# Mutations in a minibinder modeled against Acinetobacter NrdR

Target, the transcriptional repressor NrdR from Acinetobacter: MHCPFCDAADSKVIDSRLAAQGAQIRRRRECIKCGERFTTFESYEVVMPRVIKSNGKNEPFDEHKLRRSLMHALQKRPVTQEQIEETLSNIQQQIRRLGERDVKSSTIGEIAMQLIFELDHVAYVRFASVYHDFQNLDAFRQQIEMMQLRKDSEL

Starting binder, 66 residues: QSLLEMFVERLEEILEEDSPDALKELEKLLAEIEEFGKKYGYSKPVKALIKMVKRFIEYYRKKREQ

Backbone model:
Amino acid sequence: MHCPFCDAADSKVIDSRLAAQGAQIRRRRECIKCGERFTTFESYEVVMPRVIKSNGKNEPFDEHKLRRSLMHALQKRPVTQEQIEETLSNIQQQIRRLGERDVKSSTIGEIAMQLIFELDHVAYVRFASVYHDFQNLDAFRQQIEMMQLRKDSEL
Amino acid sequence: QSLLEMFVERLEEILEEDSPDALKELEKLLAEIEEFGKKYGYSKPVKALIKMVKRFIEYYRKKREQ
């Protein structure tokens, strides 16, 4: 692991702790050359199933999209970064345990909602509301468009 | 749809306050959503909201038993 400060090849581990229910190792490191301290996280990399969208499209799993949705639901909530990472890891693990090559986006949403419920109840309501709104978003957009067309046709 | 948003906001407020009256407020909210469903129909979002509120009612009932 190269030092992020001086690019030296070597550092020593001064502390190690399991995180995310054993799915990550958090290490505190000290560069042997410049003495600066930094934190690293070790995690496994496995192939996630592909996602089947409601429109039938098949897309790769996007961890960053899931992370952004969770972070949005957790705005101003008293939840630590470690809790967020653990929840994300657990969601991904449960998706993998399905043993499917392709997984419906609705199934991913249900798994996420179950785990977010244990994390923060307000975040669960926010996430579930966005999730259900995804299934009705096109209908909502069409309703807004019809109301705007009525206004435009009042000539 | 705007009434559904008002129900969701009220649910969030109840959960954030976490007052001793949270269970009573959830039961009142459920009754209002059920009345809405009877009057305007049990659409998919209305059913999901009812299920969500019932889950929190059960959570608070179990919490009181401990």
């Amino acid at each position: 692991m190269h030092c992020p400060f001086c690019d030296a090849a070597d550092s020593k581990v001064i502390d190690s702790r399991l995180a995310a229910q054993g799915a990550q190792i958090r290490r505190r490191r000290e560069c042997i050359k410049c003495g600066e301290r930094f934190t690293t996280f070790e995690s496994y990399e496995v192939v996630m199933p592909r996602v089947i969208k409601s429109n039938g499209k098949n897309e790769p799993f996007d961890e960053h999209k899931l992370r952004r949705s969770l972070m949005h639901a957790l705005q101003k909530r008293p939840v630590t970064q470690e809790q967020i990472e653990e929840t994300l890891s657990n969601i991904q693990q449960q998706i993998r345990r399905l043993g499917e090559r392709d997984v419906k986006s609705s199934t991913i949403g249900e798994i996420a909602m179950q785990l977010i419920f244990e994390l923060d109840h307000v975040a669960y309501v926010r996430f579930a509301s966005v999730y259900h709104d995804f299934q009705n978003l096109d209908a909502f957009r069409q309703q807004i468009e019809m109301m705007q067309l009525r206004k435009d046709s009042e000539l | 749809q705007s009434l559904l948003e008002m129900f969701v906001e009220r649910l969030e407020e109840i959960l954030e306050e976490d007052s001793p009256d949270a269970l009573k407020e959830l039961e009142k909210l459920l009754a209002e959503i059920e009345e809405f469903g009877k009057k305007y129909g049990y659409s998919k979002p209305v059913k999901a909201l009812i299920k969500m509120v019932k889950r929190f009612i059960e959570y608070y009932r179990k919490k009181r038993e401990q």

The site is a mostly helical surface of NrdR, with loops contributing Arg77 and the stretch from Asp133 to Gln135. All structures here are models, so every effect on binding is a prediction and not a measurement. Below, residues numbered above 66 always belong to the target.

Initially, helix 1 of the binder sets Leu11 and Glu12 against target Val125 and Leu15 against His121, while Glu16 forms a salt bridge with Arg77. From helix 3, Met52, Arg55, Phe56 and Tyr59 cover the target surface between Phe117 and Ala128, and Ala48 meets His132. Each design is compared with the reference, the best sequence up to that point.

## Design 1: Pro3

With proline in place of Leu3, the design ranks better than the starting binder. Neither side chain holds a steady target contact, but the pose shifts, bringing binder Val8 and Pro45 onto target Phe134 and Glu5 onto Gln135. Proline suits the first turn of a helix, so the benefit may be indirect. This design becomes the reference.

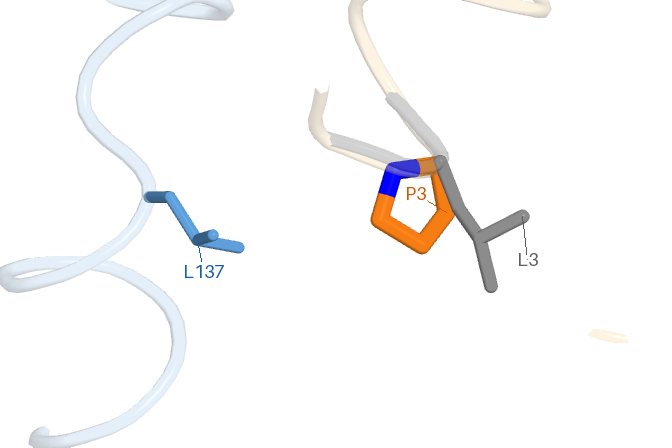
Proline in place of Leu3 near target Leu137, with the old binder laid onto the new pose; close-ups show old side chains in gray, new ones in orange and target residues in blue. Only one of the repeated predictions is pictured each time, with dashes for its possible hydrogen bonds; only those that persist from model to model count as bonds in the text.

## Design 2: Tyr56

Tyrosine in place of Phe56 is predicted to be highly damaging. The phenylalanine in helix 3 lies against target Phe117, His121, Tyr124 and Val125, whereas the mutant cannot be placed reliably on the target. This largely nonpolar patch probably has no room or partner for an added hydroxyl.

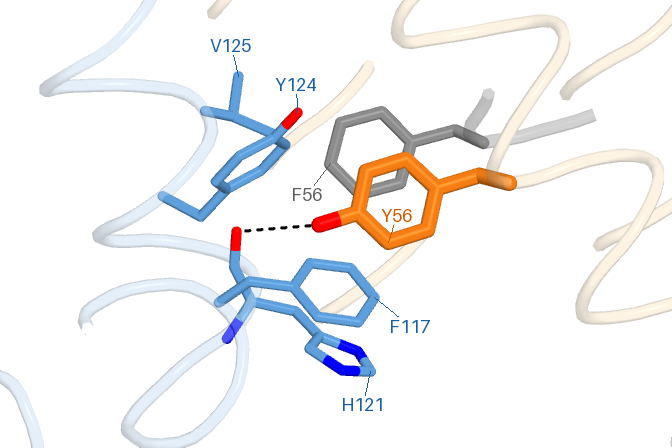
Tyrosine in place of Phe56, with target Phe117, His121, Tyr124 and Val125.

## Design 3: Phe2, Arg4 and Trp16

A design with phenylalanine in place of Ser2, arginine in place of Leu4 and tryptophan in place of Glu16 scores far below the reference. Ser2 and Leu4 only graze target Phe134 in the reference, while Glu16 pairs with Arg77. Tryptophan cannot form that salt bridge, but no dependable pose emerges and the cause stays unresolved.

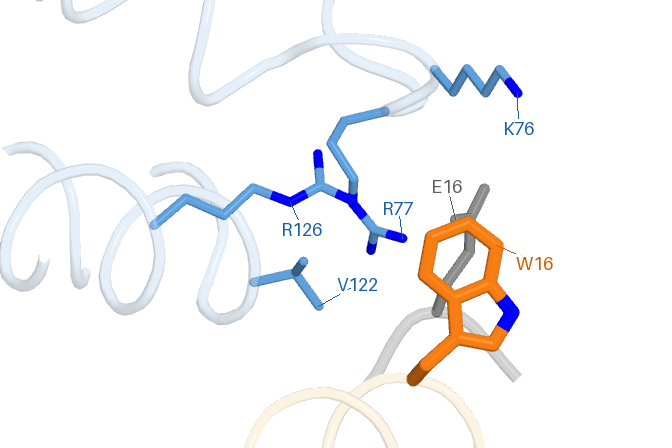
Tryptophan in place of Glu16, with target Lys76, Arg77, Val122 and Arg126.

## Design 4: Ala2, Phe11 and Leu48

The predicted effect is negative for alanine in place of Ser2, phenylalanine in place of Leu11 and leucine in place of Ala48. Phe11 still meets target Val125, but Ala2 has no steady contact, and Leu48 keeps His132 while losing Phe134. Binder Glu5, Val8 and Phe56 also lose contacts, suggesting that the extra bulk disturbs the fit.

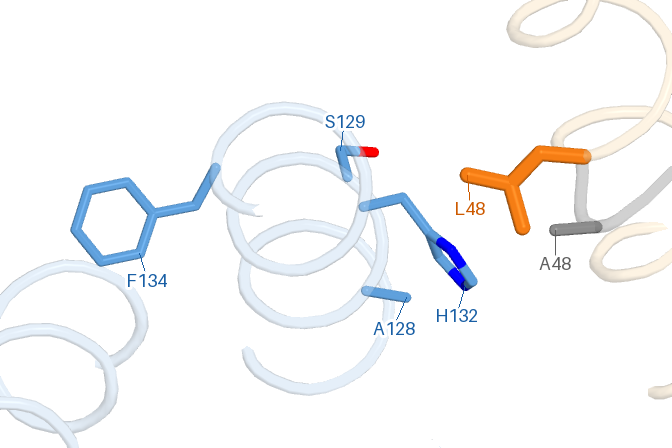
Leucine in place of Ala48, with target Ala128, Ser129, His132 and Phe134.

## Design 5: Gln5 and Asn45

Predicted binding is improved with glutamine in place of Glu5 and asparagine in place of Pro45. Gln5 stays against target Gln135. Asn45, in helix 3, retains the Phe134 contact and adds a hydrogen bond to the His132 backbone, which proline's side chain cannot make. Binder Ser2 also gains a bond to the Phe134 backbone. Better anchoring of this region may explain the gain, and both mutations enter the reference.

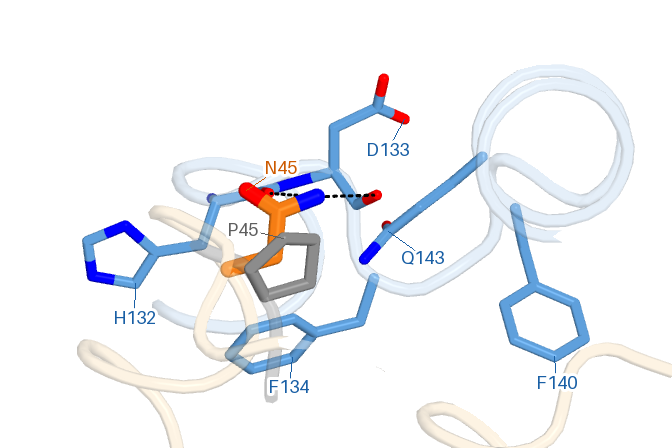
Asparagine in place of Pro45, with target His132, Asp133, Phe134, Phe140 and Gln143.

## Design 6: Tyr12 and Val52

Combining tyrosine in place of Glu12 with valine in place of Met52 ranks worse. Tyr12 lies against target Val122, Val125 and Arg126 but gives up the salt bridge to that arginine. Met52 spans Tyr124, Val125, Ala128 and Phe134, whereas the shorter valine reaches only Tyr124. Either loss could account for the decline.

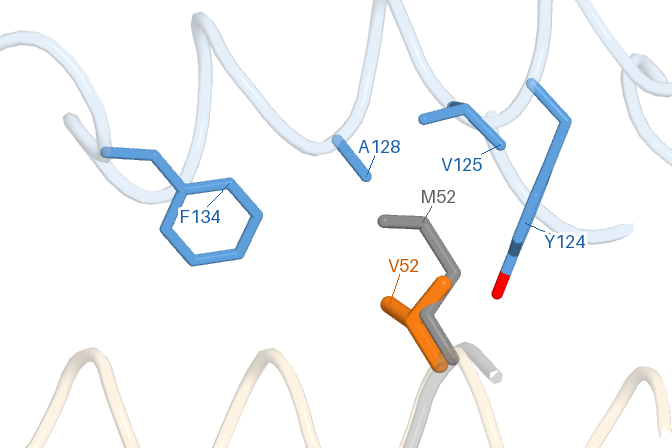
Valine in place of Met52, with target Tyr124, Val125, Ala128 and Phe134.

## Design 7: Tyr8, Asp16 and Leu48

Together, tyrosine in place of Val8, aspartate in place of Glu16 and leucine in place of Ala48 are predicted to be tolerated, with little net change. The pose shifts: Tyr8 trades target Phe134 for Val125 and Ser129, and Leu48 keeps only His132. Asp16 preserves the Arg77 salt bridge. New contacts from binder Glu12 and Arg55 may offset those lost by Ser2 and Pro3. The reference stands.

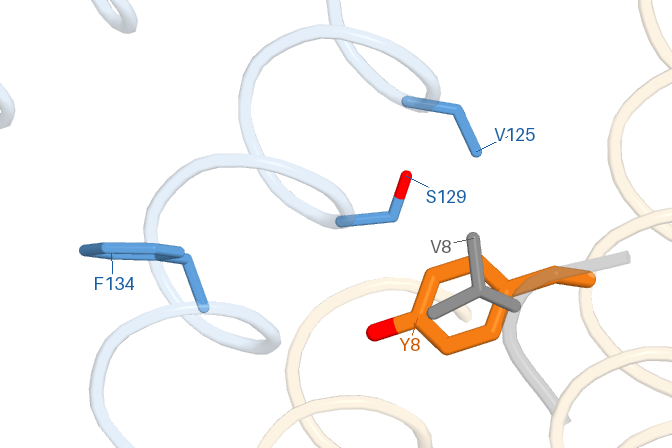
Tyrosine in place of Val8, with target Val125, Ser129 and Phe134.

## Design 8: Asp32, Thr43 and Pro55

Aspartate in place of Glu32, threonine in place of Ser43 and proline in place of Arg55 sharply reduce predicted binding. Position 32 remains off the interface, and position 43 still only brushes target Gln143. Pro55 loses the arginine's contact with Phe117, and the hydrogen bonds from binder Tyr40 and Asn45 disappear. Proline likely distorts helix 3, although it is not tested alone.

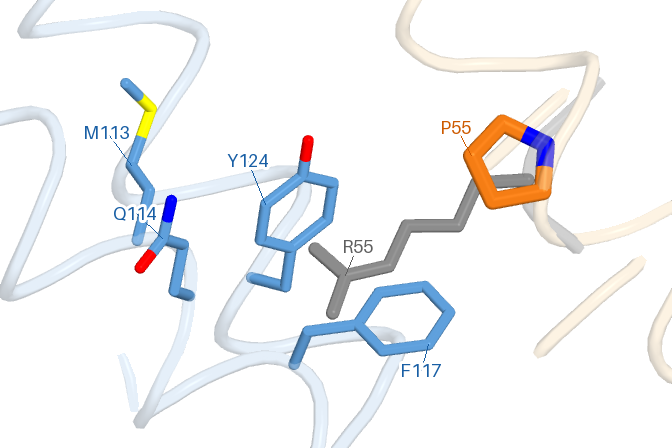
Proline in place of Arg55, with target Met113, Gln114, Phe117 and Tyr124.

## Design 9: Asp16, Leu48 and Tyr56

With aspartate in place of Glu16, leucine in place of Ala48 and tyrosine in place of Phe56, the design ranks far worse. Its placement is too uncertain to assign contacts. Asp16 and Leu48 are tolerated in design 7, while Tyr56 alone has a similar effect in design 2, which points again to the hydroxyl.

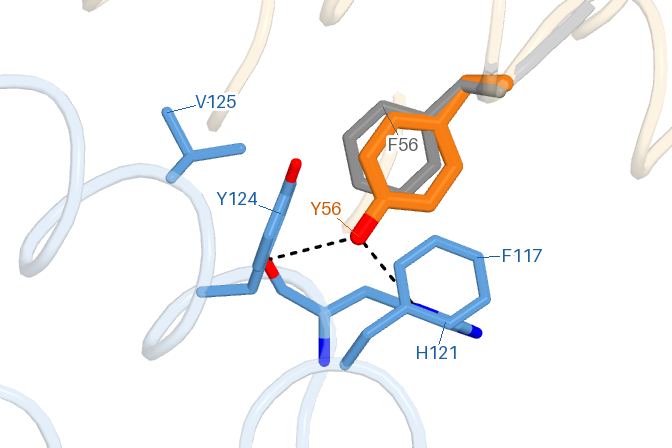
Tyrosine in place of Phe56, with target Phe117, His121, Tyr124 and Val125.

## Design 10: Val15, Thr43 and Leu55

Valine in place of Leu15, threonine in place of Ser43 and leucine in place of Arg55 score far above the reference. Val15 adds target Val122 to the existing His121 contact, and binder Glu16 now reaches Val122 too. Thr43 settles against Gln143. Leu55 covers both Phe117 and Tyr124, where the arginine meets only Phe117. Closer nonpolar packing plausibly outweighs contacts lost by binder Ala48 and Met52, though no mutation can be credited alone. All three are carried forward.

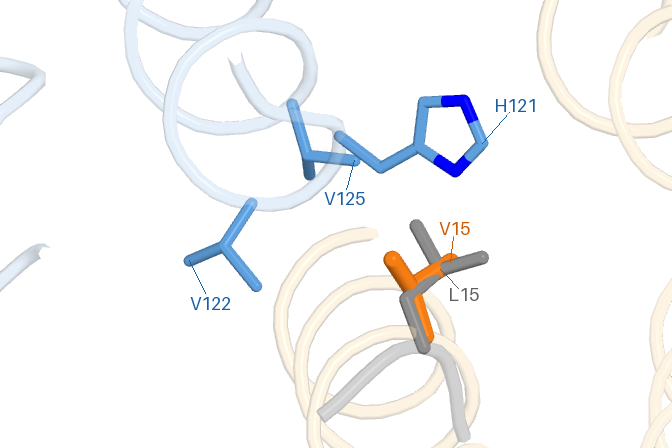
Valine in place of Leu15, with target His121, Val122 and Val125.

## Design 11: Arg13, Thr19 and Arg62

Predicted binding is essentially unchanged by arginine in place of Glu13, threonine in place of Ser19 and arginine in place of Lys62. None of these positions engages the target steadily before or after, which probably explains why even a charge reversal matters little. The mutations are not kept.

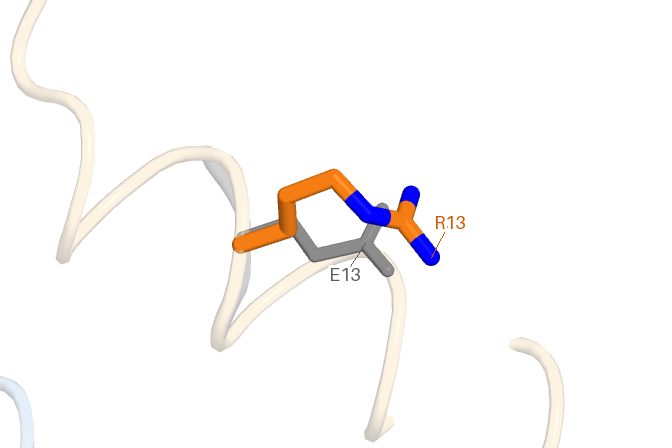
Arginine in place of Glu13, with no target residue close enough to be drawn.

## Design 12: Asn8 and Val49

Asparagine in place of Val8 with valine in place of Leu49 has a strongly negative predicted effect. Both original side chains rest on target Phe134. Val49 still does, but Asn8 only skims Val125, Ser129 and Phe134. A polar amide and a shorter side chain probably cover the aromatic ring less well.

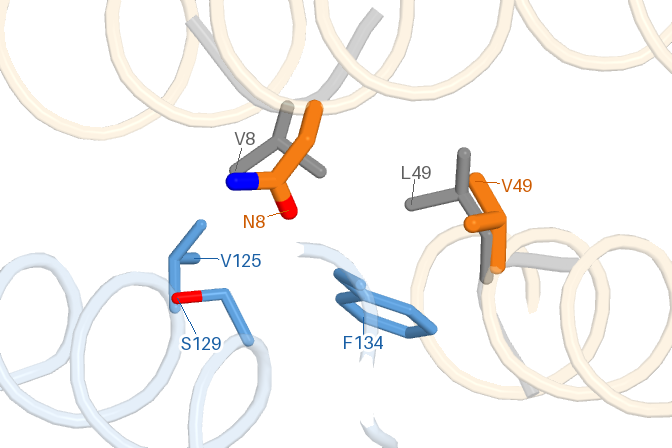
Asparagine in place of Val8 and valine in place of Leu49, with target Val125, Ser129 and Phe134.

## Design 13: His59

Histidine in place of Tyr59 ranks about level with the reference. The smaller ring in helix 3 keeps target His121 and adds Phe117, while the Met147 contact passes from binder Tyr40 to Thr43. Either ring appears adequate here, and Tyr59 is retained.

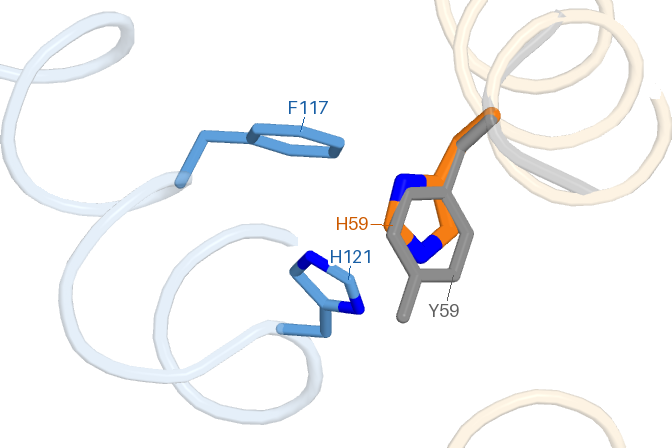
Histidine in place of Tyr59, with target Phe117 and His121.

## Design 14: Lys4, Thr15 and His59

The combination of lysine in place of Leu4, threonine in place of Val15 and histidine in place of Tyr59 is predicted to be very damaging. Position 4 leaves target Phe134 and merely grazes Gln143, and Thr15 has only faint contact with His121, Val122 and Val125. His59 behaves as it does alone, so the likely cause is polarity at one or both helix 1 positions.

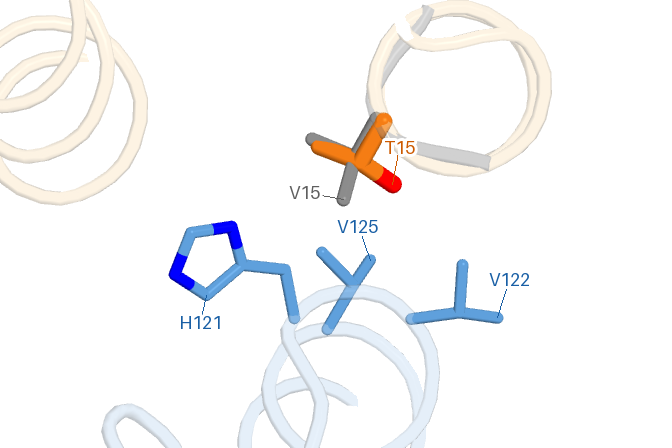
Threonine in place of Val15 near target His121, Val122 and Val125, with the old binder laid onto the new pose.

## Design 15: Glu49

Glutamate in place of Leu49 scores far below the reference. The leucine sits against target Phe134, whereas glutamate finds no steady partner. This single mutation suggests that the ring needs nonpolar cover from helix 3 and that a charge is costly here.

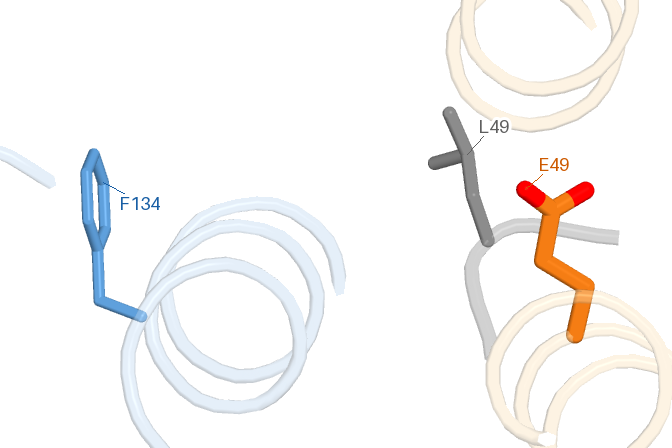
Glutamate in place of Leu49, with target Phe134.

## Design 16: Leu16 and Pro55

Predicted binding is reduced with leucine in place of Glu16 and proline in place of Leu55. Leu16 retains target Val122 but cannot pair with Arg77. Pro55 keeps Phe117, yet both it and binder Met52 lose Tyr124. The missing salt bridge and a strained helix 3 may each contribute.

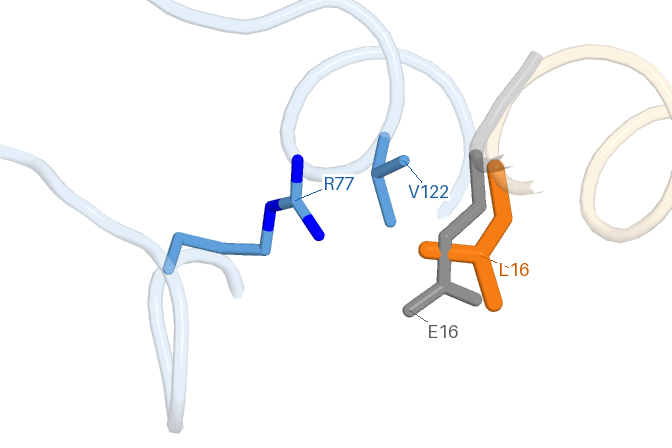
Leucine in place of Glu16, with target Arg77 and Val122.

## Design 17: Val5 and Leu48

A design carrying valine in place of Gln5 and leucine in place of Ala48 ranks far worse. In the reference, Gln5 hydrogen-bonds to target Ser129 and lies against Gln135. In the shifted pose, Val5 only brushes Leu137, while Leu48 remains on His132. Losing the polar anchor is a plausible cause, but the bulkier leucine may share responsibility.

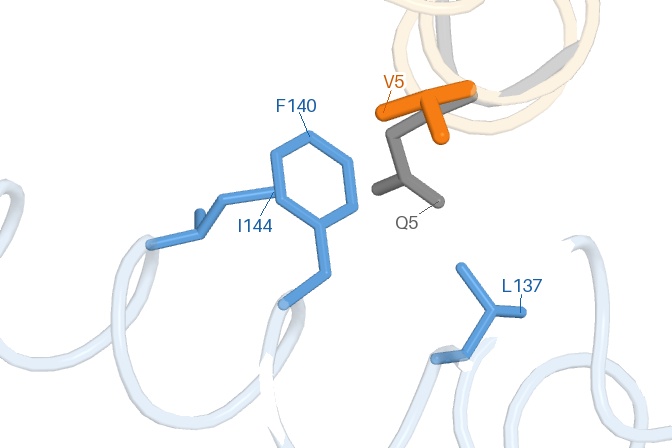
Valine in place of Gln5 near target Leu137, Phe140 and Ile144, with the old binder laid onto the new pose.

## Design 18: Ala3, Tyr43 and Phe48

Alanine in place of Pro3, tyrosine in place of Thr43 and phenylalanine in place of Ala48 have a negative predicted effect. Ala3 loses the contact that proline now makes with target Phe140, and Tyr43 loses Gln143. Phe48 extends beyond His132 to Met113, Ala128 and Phe134, but binder Met52 loses Ala128. The broader reach of Phe48 apparently does not compensate.

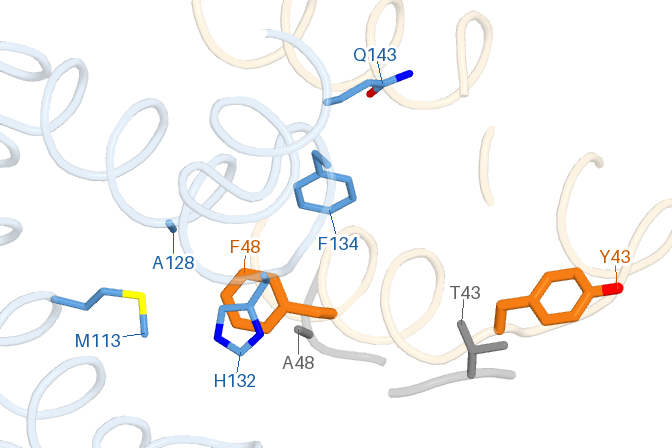
Phenylalanine in place of Ala48 and tyrosine in place of Thr43, with target Met113, Ala128, His132, Phe134 and Gln143.

## The resulting binder

Design 10 is the best overall and ranks far above the start, with a confidently modeled interface. It carries the mutations to Pro3, Gln5, Val15, Thr43, Asn45 and Leu55.

Final sequence: QSPLQMFVERLEEIVEEDSPDALKELEKLLAEIEEFGKKYGYTKNVKALIKMVKLFIEYYRKKREQ

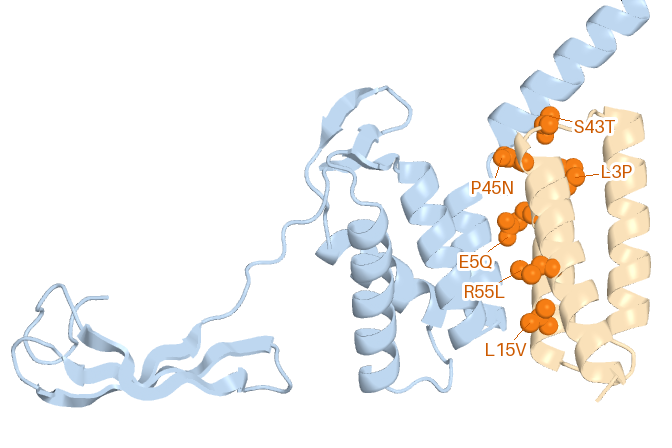
The whole final complex, with the target in pale blue, the binder in pale orange and side chains that differ from the start as orange spheres.

## What the predictions favor on NrdR

The predictions favor nonpolar cover of two target regions. The helical face from Phe117 to Ala128 takes binder Phe56, a long Met52, aliphatic residues at 11, 15 and 55, and tyrosine or histidine at 59. Target Phe134 takes Leu4, Val8, Leu49 and the same Met52. Nearby, binder Pro3 and Phe36 meet Phe140, and Tyr40 and Thr43 lie along the surface from Gln143 to Met147.

Polar binder residues are favored where they have partners: acids at 12 and 16 for target Arg126 and Arg77, Gln5 for Ser129, and Ser2 and Asn45 for the backbone of Phe134 and His132.

The clearest substitutions to avoid are tyrosine at 56 and glutamate at 49, each predicted to be highly damaging alone. Evidence from combined mutations also argues against lysine at 4, asparagine at 8, threonine at 15, valine at 5 or 52, proline at 55 and removal of the salt bridges. No design with a larger residue at 48 ranks better, so alanine remains the favored choice beside target His132.